# Nanobody variants against an Immunity protein 40 domain

The target is an Immunity protein 40 domain-containing protein from Bacteroidales, possibly represented here by just one domain. Its site is a stretch of strands bordered by loops and a helix.

Target sequence: MKKYYSLMELGIDAYAFPKQQALIIISKLKEKYVPILGGDVYCLNNRLITDSYDSWYCNLEAGETQQHFVERSCLVAKKYIENYPENDIVKKLFSIVTETDIFKYIE

Starting nanobody (VHH): EVQLVESGGGVVQPGGSLRLSCAASGFSIKYALLSWVRQAPGKGPEWVSYINHDEDDKRYADSVKGRFTISRDNSKNTLYLQMNSLRPEDTALYYCAKPRVGGGGLVFNLSSQGTLVTVSS

Predicted structure:
């Protein structure tokens, strides 16, 4: 599997990542104090990418500090992705949404 | 076939209540972010509420906060909107939708057809 996949064939100017790579990216975002606003899940089946119709949000709470939001939003994303079911036949890809371009944090 | 089908709309007097339902088929809502959207006659769509997959994060537009409650029942694969203290300005076509987070704004990768709610004397 590649480390990332373009979503342009779906008309989306973004990238999605296999579970292991997504978890690495979340760790890097936390180190750089970048909150994760949410993400979308896609299916990878025989090189075709389709929508799974699954997503999560994480929004700043009233009175929450930026530091706490970074920690909470990265934890929410990590838990969602870790607990998301997948099998050997249909792999899942995760897009991770931040305010800035996440390519600064990808190898 | 993947779809969302809503029900529960109708005519109600100001101050009244309605409960909308949105049943999903072809996918499980267990891991889904789900929204309600409304469109008043002659207006653009207005986001009403969303509920995260784990129900701990529910958010509402200011215009409905305190009056509307979003909920989900994963065992019935169904999203709900309880609408209380209804006002004439709540009159709209209400539909449920599955937003795409990476699209921003009112970008939905699945939506229902809509059910009409009319609030009038």
């Amino acid at each position: 599997m590649k480390k990332y996949y373009s979503l342009m064939e779906l008309g989306i100017d973004a990238y999605a990542f296999p579970k292991q790579q997504a978890l690495i990216i979340i760790s890097k975002l936390k180190e750089k104090y970048v909150p994760i606003l949410g993400g979308d899940v896609y299916c990878l089946n025989n090189r075709l990418i389709t929508d799974s119709y699954d997503s999560w949000y994480c929004n700043l709470e009233a009175g929450e500090t930026q530091q706490h939001f970074v920690e909470r939003s990265c934890l929410v994303a990590k838990k969602y992705i870790e607990n998301y079911p997948e099998n050997d036949i249909v792999k899942k890809l995760f897009s991770i949404v931040t305010e800035t371009d996440i390519f600064k944090y990808i190898e | 076939e993947v779809q969302l089908v809503e029900s529960g709309g109708g005519v109600v007097q100001p101050g009244g209540s309605l409960r909308l339902s949105c049943a999903a088929s072809g996918f499980s809502i267990k891991y889904a972010l789900l929204s309600w959207v409304r469109q008043a006659p002659g207006k653009g769509p207005e986001w009403v509420s969303y509920i995260n997959h784990d129900e701990d994060d529910k958010r509402y537009a200011d215009s409905v906060k305190g009056r509307f409650t979003i909920s989900r029942d994963n065992s019935k694969n169904t999203l709900y909107l309880q609408m209380n203290s209804l006002r004439p300005e709540d009159t709209a076509l209400y539909y449920c939708a599955k937003p795409r987070v990476g699209g921003g704004g009112l970008v939905f990768n699945l939506s229902s057809q809509g059910t009409l709610v009319t609030v009038s004397s």

Numbering runs sequentially along each chain and follows no antibody scheme. The target's strands supply Gly38, Gly39, Asp40, Asp51, Asp54 through Tyr57, and Val97. Its loops add Ile12 through Ala14, Tyr53, Asn59, Tyr84 and Pro85, and the helix presents Tyr80 and Asn83. The nanobody meets this surface mainly with its three variable loops, CDR1, CDR2 and CDR3.

All structures and outcomes here are computed, and none is confirmed by experiment. Each round makes one or more replacements in the parent, the best design so far, and is compared with it.

## Round 1: N109S

What happens when CDR3's Asn109 shrinks to serine?

The variant is about level by the score, and the parent stays. Serine still rests against target Tyr53 but gives up the hydrogen bond to target Asp51, while binder Arg59 gains one to the backbone of target Leu60. The lost bond may be worth little, or the new one may offset it.

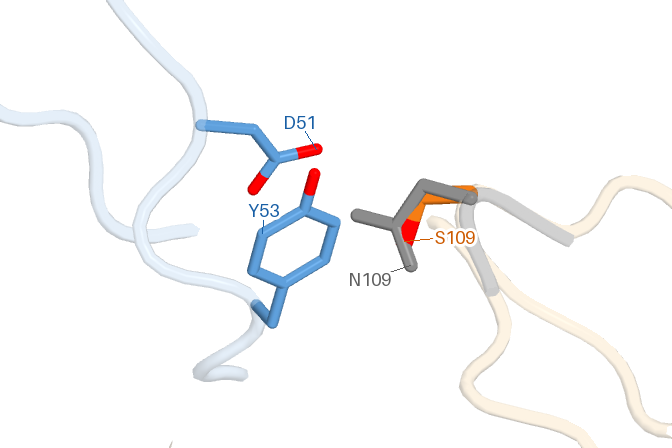
N109S beside target Asp51 and Tyr53, with the old side chain gray, the new one orange and target residues blue. Throughout, dashed lines are the polar contacts of just the one model drawn; some don't hold up in repeat predictions, and the text doesn't count them.

## Round 2: Y50E, H53W and R100K

How do Y50E and H53W in CDR2 fare alongside R100K in CDR3?

They come out behind in the prediction. Binder Tyr50 lies against target Tyr57 and hydrogen-bonds to Asn59, whereas glutamate only grazes Tyr57. Binder Trp53 keeps histidine's contact with target Tyr80. Lys100 leaves target Ile12 for a hydrogen bond to Tyr42 and a salt bridge with Asp51. Lost packing may outweigh these polar gains, though no replacement is tested alone.

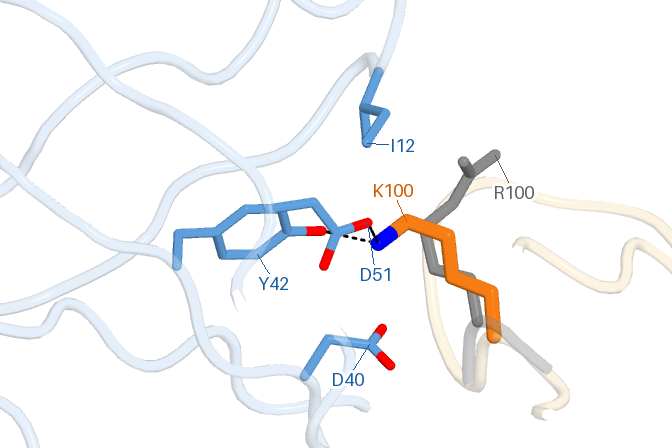
R100K with target Ile12, Asp40, Tyr42 and Asp51.

## Round 3: N52R

What does arginine do in place of CDR2's Asn52?

It is far inferior by the score. Asparagine hydrogen-bonds to the backbone of target Tyr57, and with arginine the nanobody can no longer be placed reliably on the target. A short amide reaching a strand's backbone suggests close quarters, probably too close for a long, charged side chain.

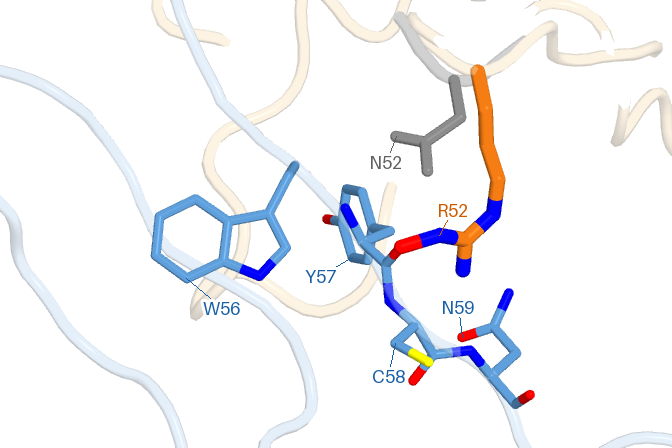
N52R near target Trp56, Tyr57, Cys58 and Asn59.

## Round 4: N109H

How does histidine compare with the binder's Asn109?

It comes out behind in the prediction. Histidine keeps the hydrogen bond to target Asp51 and the contact with Tyr53, presses against Asp51, and adds bonds to Asp40 and Ser55. These contacts do not explain the decline, although burying a larger polar group may carry a cost.

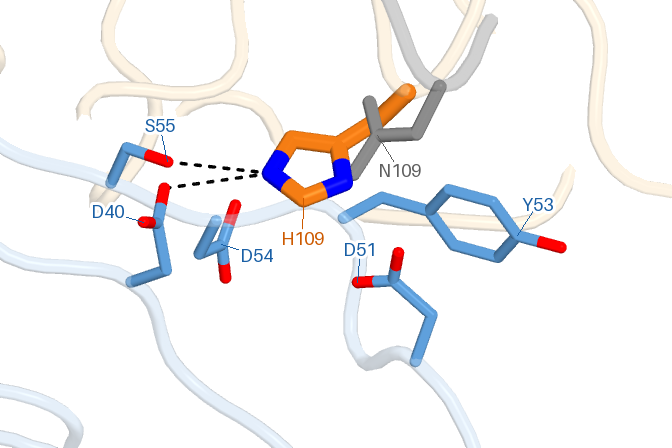
N109H among target Asp40, Asp51, Tyr53, Asp54 and Ser55.

## Round 5: H53M, R59L and R100Y

What follows when H53M, R59L and R100Y make the binder more hydrophobic?

The combination is inferior by the score. Met53 retains the contact with target Tyr80, and Tyr100 touches target Asp40 as well as Ile12. Leu59, on the flank of CDR2, cannot supply arginine's hydrogen bond to the backbone of target Asn59 and hardly reaches that residue. The contacts single out no clear cause.

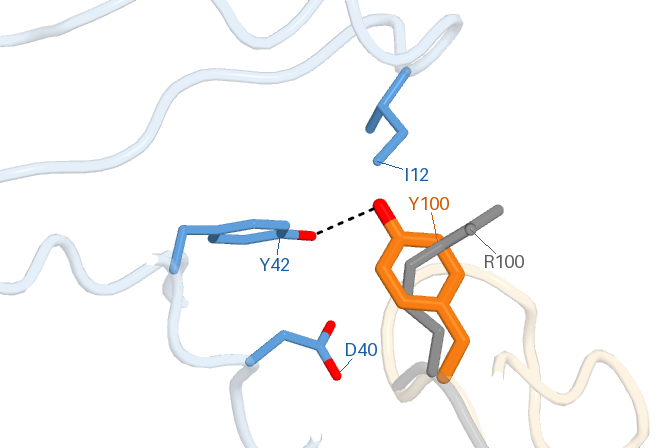
R100Y beside target Ile12, Asp40 and Tyr42.

## Round 6: Y31F

What is the effect of Y31F, which removes a hydroxyl from CDR1?

The variant comes out ahead in the prediction and becomes the parent. Phenylalanine keeps tyrosine's packing against target Asp54, Tyr80, Tyr84 and Pro85, and its backbone still hydrogen-bonds to Tyr80. It also reaches target Asn83. The hydroxyl has no hydrogen-bond partner on the target, so the ring may settle more comfortably without it.

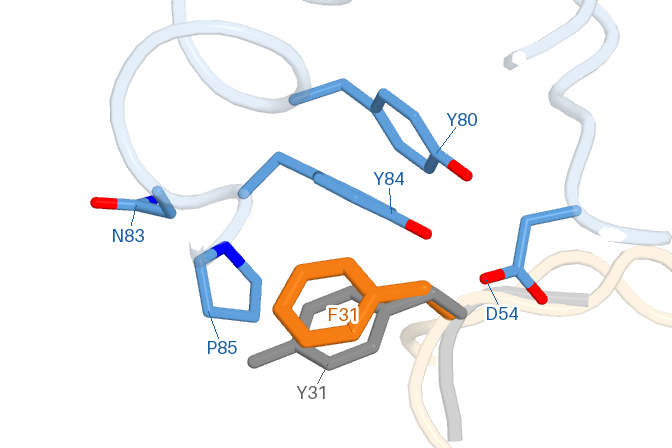
Y31F with target Asp54, Tyr80, Asn83, Tyr84 and Pro85.

## Round 7: Y50W, N52D and V101T

How does this parent respond to Y50W, N52D and V101T together?

The variant falls far behind in the prediction, with no trustworthy arrangement of the complex. All three original residues meet target Tyr57, and binder Val101 also covers target Gly38, Gly39, Asp40 and Val97. Tryptophan adds bulk, aspartate lacks asparagine's side-chain hydrogen-bond donor, and threonine brings a hydroxyl into a closely packed spot. Any of these could be responsible.

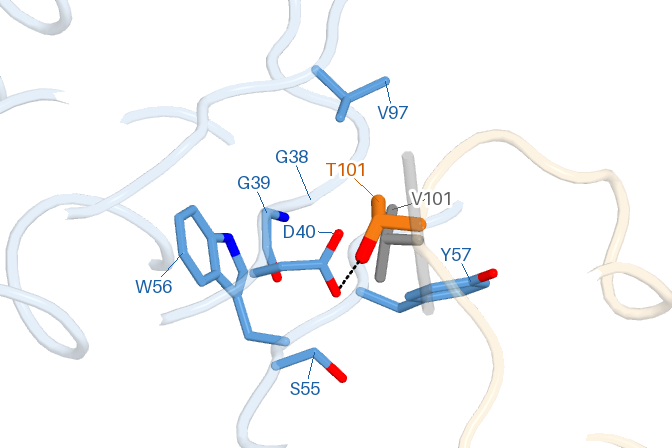
V101T with target Gly38 through Asp40, Ser55 through Tyr57, and Val97.

## Round 8: A32K, R100V and N109D

What comes of rearranging the charges in CDR1 and CDR3 through A32K, R100V and N109D?

By the score the result is far inferior, and its docking is too uncertain to interpret. In the parent, the backbone of Ala32 bonds to target Asp54, Arg100 leans on target Ile12, and Asn109 bonds to target Asp51. Lysine may crowd CDR1, or the new aspartate may repel Asp51, but the effects cannot be separated.

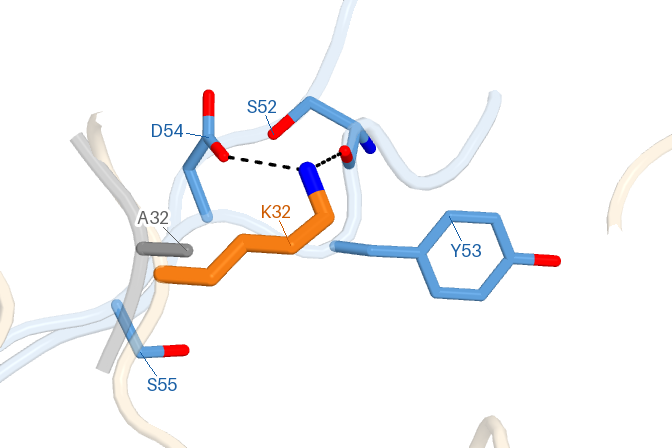
A32K near target Ser52, Tyr53, Asp54 and Ser55.

## Round 9: L33F, Y50F and N52I

How do the nonpolar replacements L33F, Y50F and N52I perform in CDR1 and CDR2?

They come out far behind in the prediction, which yields no dependable complex. Binder Leu33 pairs backbone to backbone with target Ser55 and nestles against Ser55, Trp56 and Tyr57, a fit that a rigid ring might disturb. The other two replacements remove the groups that hydrogen-bond to target Asn59 and the Tyr57 backbone.

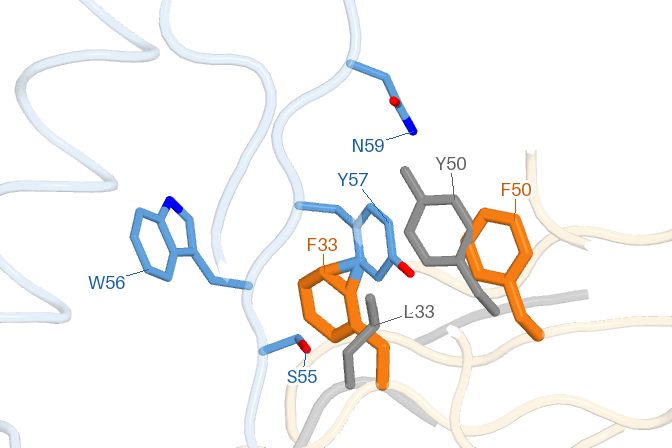
L33F and Y50F beside target Ser55, Trp56, Tyr57 and Asn59.

## Round 10: N52F

What if phenylalanine alone replaces the binder's Asn52?

This variant is far inferior by the score, and its position on the target is unresolved. The ring cannot make asparagine's hydrogen bond to the backbone of target Tyr57. Since arginine and phenylalanine fare alike despite their different chemistry, size and bonding geometry probably matter more here than charge.

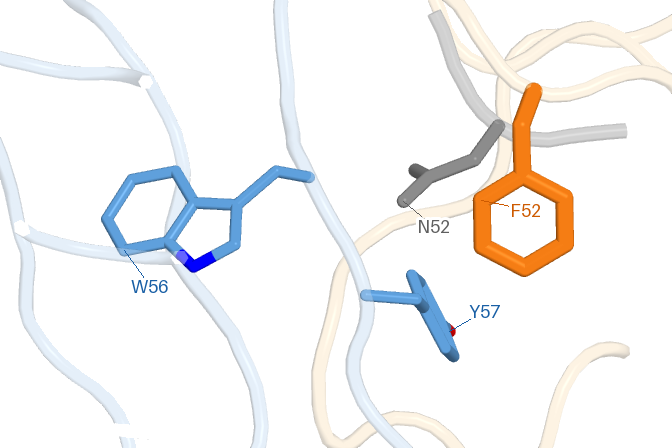
N52F next to target Trp56 and Tyr57.

## Round 11: G105L

What does CDR3 make of leucine in place of Gly105?

The variant comes out behind in the prediction. Glycine has no lasting contact with the target, while leucine reaches target Tyr57. However, the backbone of binder Gly102 loses its hydrogen bond to target Asp40, suggesting that the added side chain shifts this glycine-rich loop.

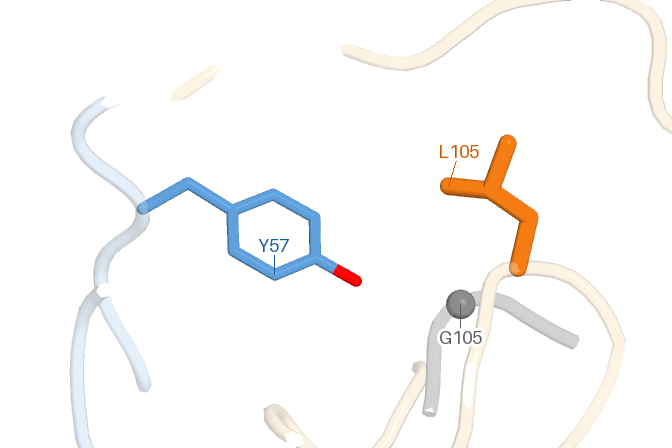
G105L beside target Tyr57.

## Round 12: R59H

How does histidine serve in place of the binder's Arg59?

The two are roughly tied in the prediction, so the parent is kept. Arginine bonds to the backbone of target Asn59 but sits near the like charge of target Arg72. Histidine makes no consistent contact, so losing the bond and relieving the repulsion may cancel out.

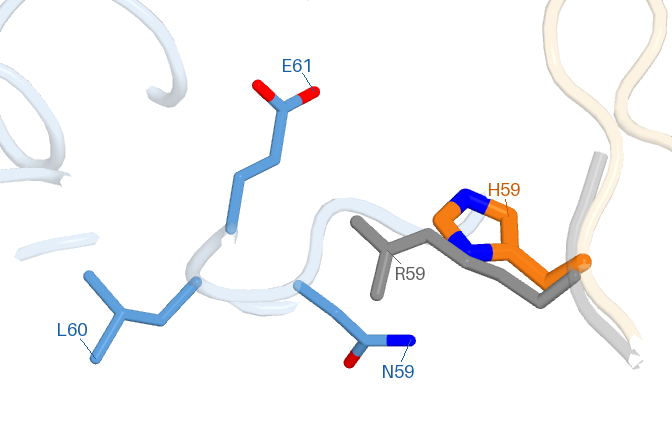
R59H near target Asn59, Leu60 and Glu61.

## Round 13: F31R, H53W and G105L

What happens when F31R, H53W and G105L alter all three CDRs at once?

The trio is superior by the score and is carried forward. Arg31 keeps the contacts with target Asp54, Tyr80, Tyr84 and Pro85, drops Asn83, and adds a backbone-to-backbone bond with Ser55. Binder Trp53 spans target Trp56 as well as Tyr80, while Leu105 only brushes target Tyr57.

Elsewhere, binder Phe27 and Asn52 gain packing and Lys98 forms a salt bridge with target Asp40, although binder Ala32, Arg59 and Lys98 each lose a hydrogen bond. No single replacement can take the credit. G105L is inferior alone and H53W appears in an inferior combination, so their effects may depend on their neighbors.

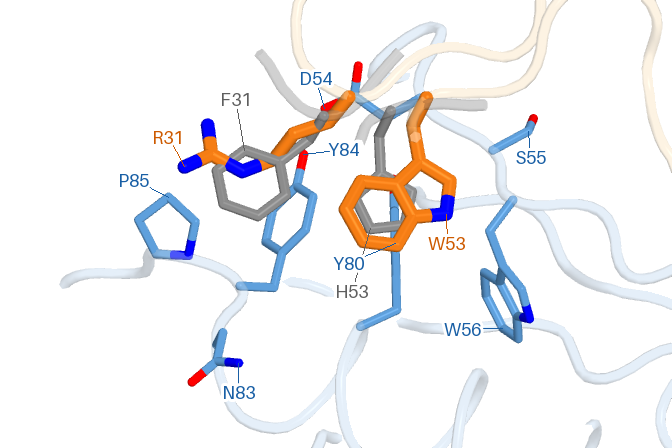
F31R and H53W with target Asp54 through Trp56, Tyr80, and Asn83 through Pro85.

## Round 14: R100M and G102Y

How do R100M and G102Y work together in CDR3?

The pair comes out ahead in the prediction, and both enter the parent. Methionine preserves arginine's contact with target Ile12 without the charge. Tyr102 retains glycine's backbone bond to target Asp40, while its side chain lies against Ile12 and Ala14 and hydrogen-bonds to the Asp13 backbone. Binder Lys98 loses its salt bridge. Fuller coverage of this target loop is a plausible reason for the gain, though neither replacement is isolated.

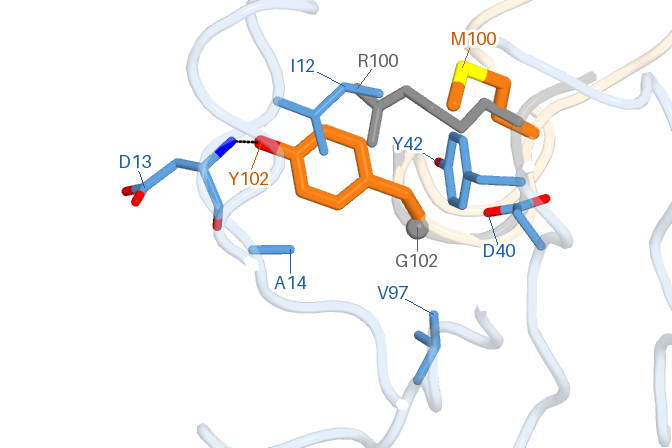
G102Y and R100M with target Ile12 through Ala14, Asp40, Tyr42 and Val97.

## Round 15: A32R

What results from exchanging CDR1's Ala32 for arginine?

The variant is far inferior by the score. Alanine only skims the target here, whereas arginine forms a salt bridge with target Asp54, rests on Tyr53, and bonds to the backbones of Ser52 and Tyr53. Meanwhile, binder Phe27 loses target Tyr53, and binder Arg31 loses both its packing on Asp54 and its backbone pairing with Ser55. The long side chain seems to win its contacts by displacing the rest of CDR1.

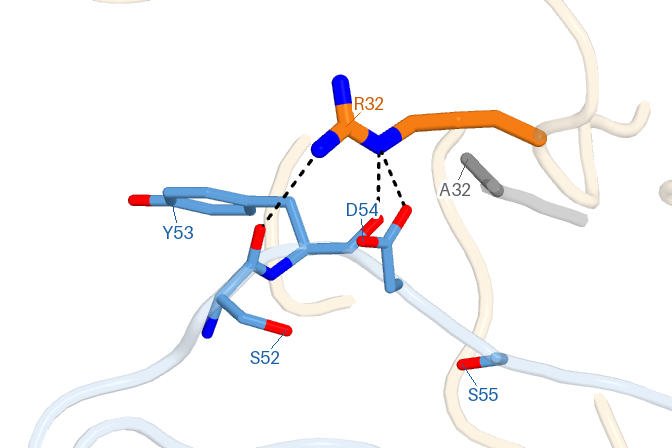
A32R among target Ser52, Tyr53, Asp54 and Ser55.

## Round 16: Y102L and L105I

Where do the CDR3 replacements Y102L and L105I leave the design?

They put it far behind in the prediction. Leu102 scarcely reaches target Ile12 and Asp40, and tyrosine's hydrogen bonds and Ala14 contact are gone. The parent's Leu105 sits against target Tyr57, but isoleucine finds no stable contact. Binder Asn52, Arg59 and Asn109 also lose packing. A new salt bridge from Arg59 to target Glu61 and a contact from Met100 to target Tyr42 apparently cannot offset this wider loosening.

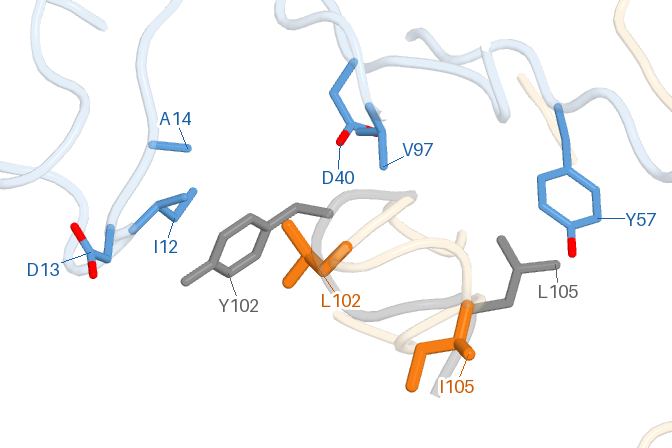
Y102L and L105I with target Ile12 through Ala14, Asp40, Tyr57 and Val97.

## Round 17: R31K and N109I

What is the effect of pairing R31K in CDR1 with N109I in CDR3?

By the score, the pair is far inferior. Lysine keeps arginine's contacts except the one with target Pro85. Isoleucine stays against target Tyr53 but trades the hydrogen bond to Asp51 for nonpolar contact. Serine loses that bond with little effect, so covering a carboxylate with hydrocarbon may matter more, although the replacement at binder position 31 could also be responsible.

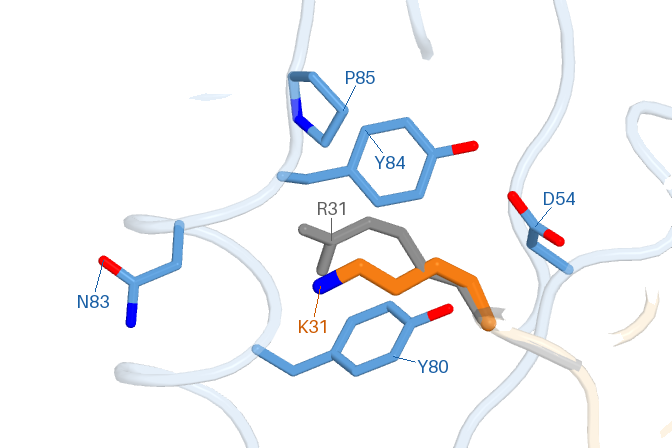
R31K with target Asp54, Tyr80, Asn83, Tyr84 and Pro85.

## The best design and what the target wants

The best design overall is the one from round 14, which comes out far ahead of the start in the prediction and has a confidently modelled interface. It carries Y31R (by way of phenylalanine), H53W, R100M, G102Y and G105L.

Final sequence: EVQLVESGGGVVQPGGSLRLSCAASGFSIKRALLSWVRQAPGKGPEWVSYINWDEDDKRYADSVKGRFTISRDNSKNTLYLQMNSLRPEDTALYYCAKPMVYGGLLVFNLSSQGTLVTVSS

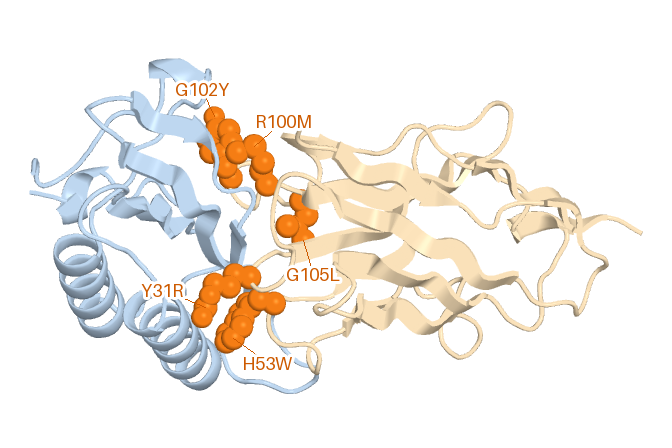
The whole final complex, with the target pale blue, the binder pale orange and side chains that differ from the start as orange spheres.

The predictions favor a binder that fits closely along the target strand from Asp54 to Tyr57. On the binder, that means a small residue at 32 and asparagine at 52, with Leu33, Tyr50 and Val101 gathered around target Tyr57, though those three are varied only in combinations. Binder Val2, Phe27, Lys98 and Leu110 surround target Tyr53, and a small, neutral polar residue such as asparagine or serine suits neighboring position 109.

Around this core, the favored designs extend their packing. Binder position 31 takes phenylalanine, or arginine in company with Trp53 and Leu105, against target Tyr80, Tyr84 and Pro85. Binder Met100 and Tyr102 together cover the target loop from Ile12 to Ala14, while position 59 accepts either arginine or histidine.

The predictions disfavor bulky residues at binder position 52, long basic ones at 32, histidine at 109, and combinations that strip away the ring at 50 or 102. Extra hydrogen bonds and salt bridges do not by themselves improve predicted binding, particularly when neighboring residues lose their contacts in exchange.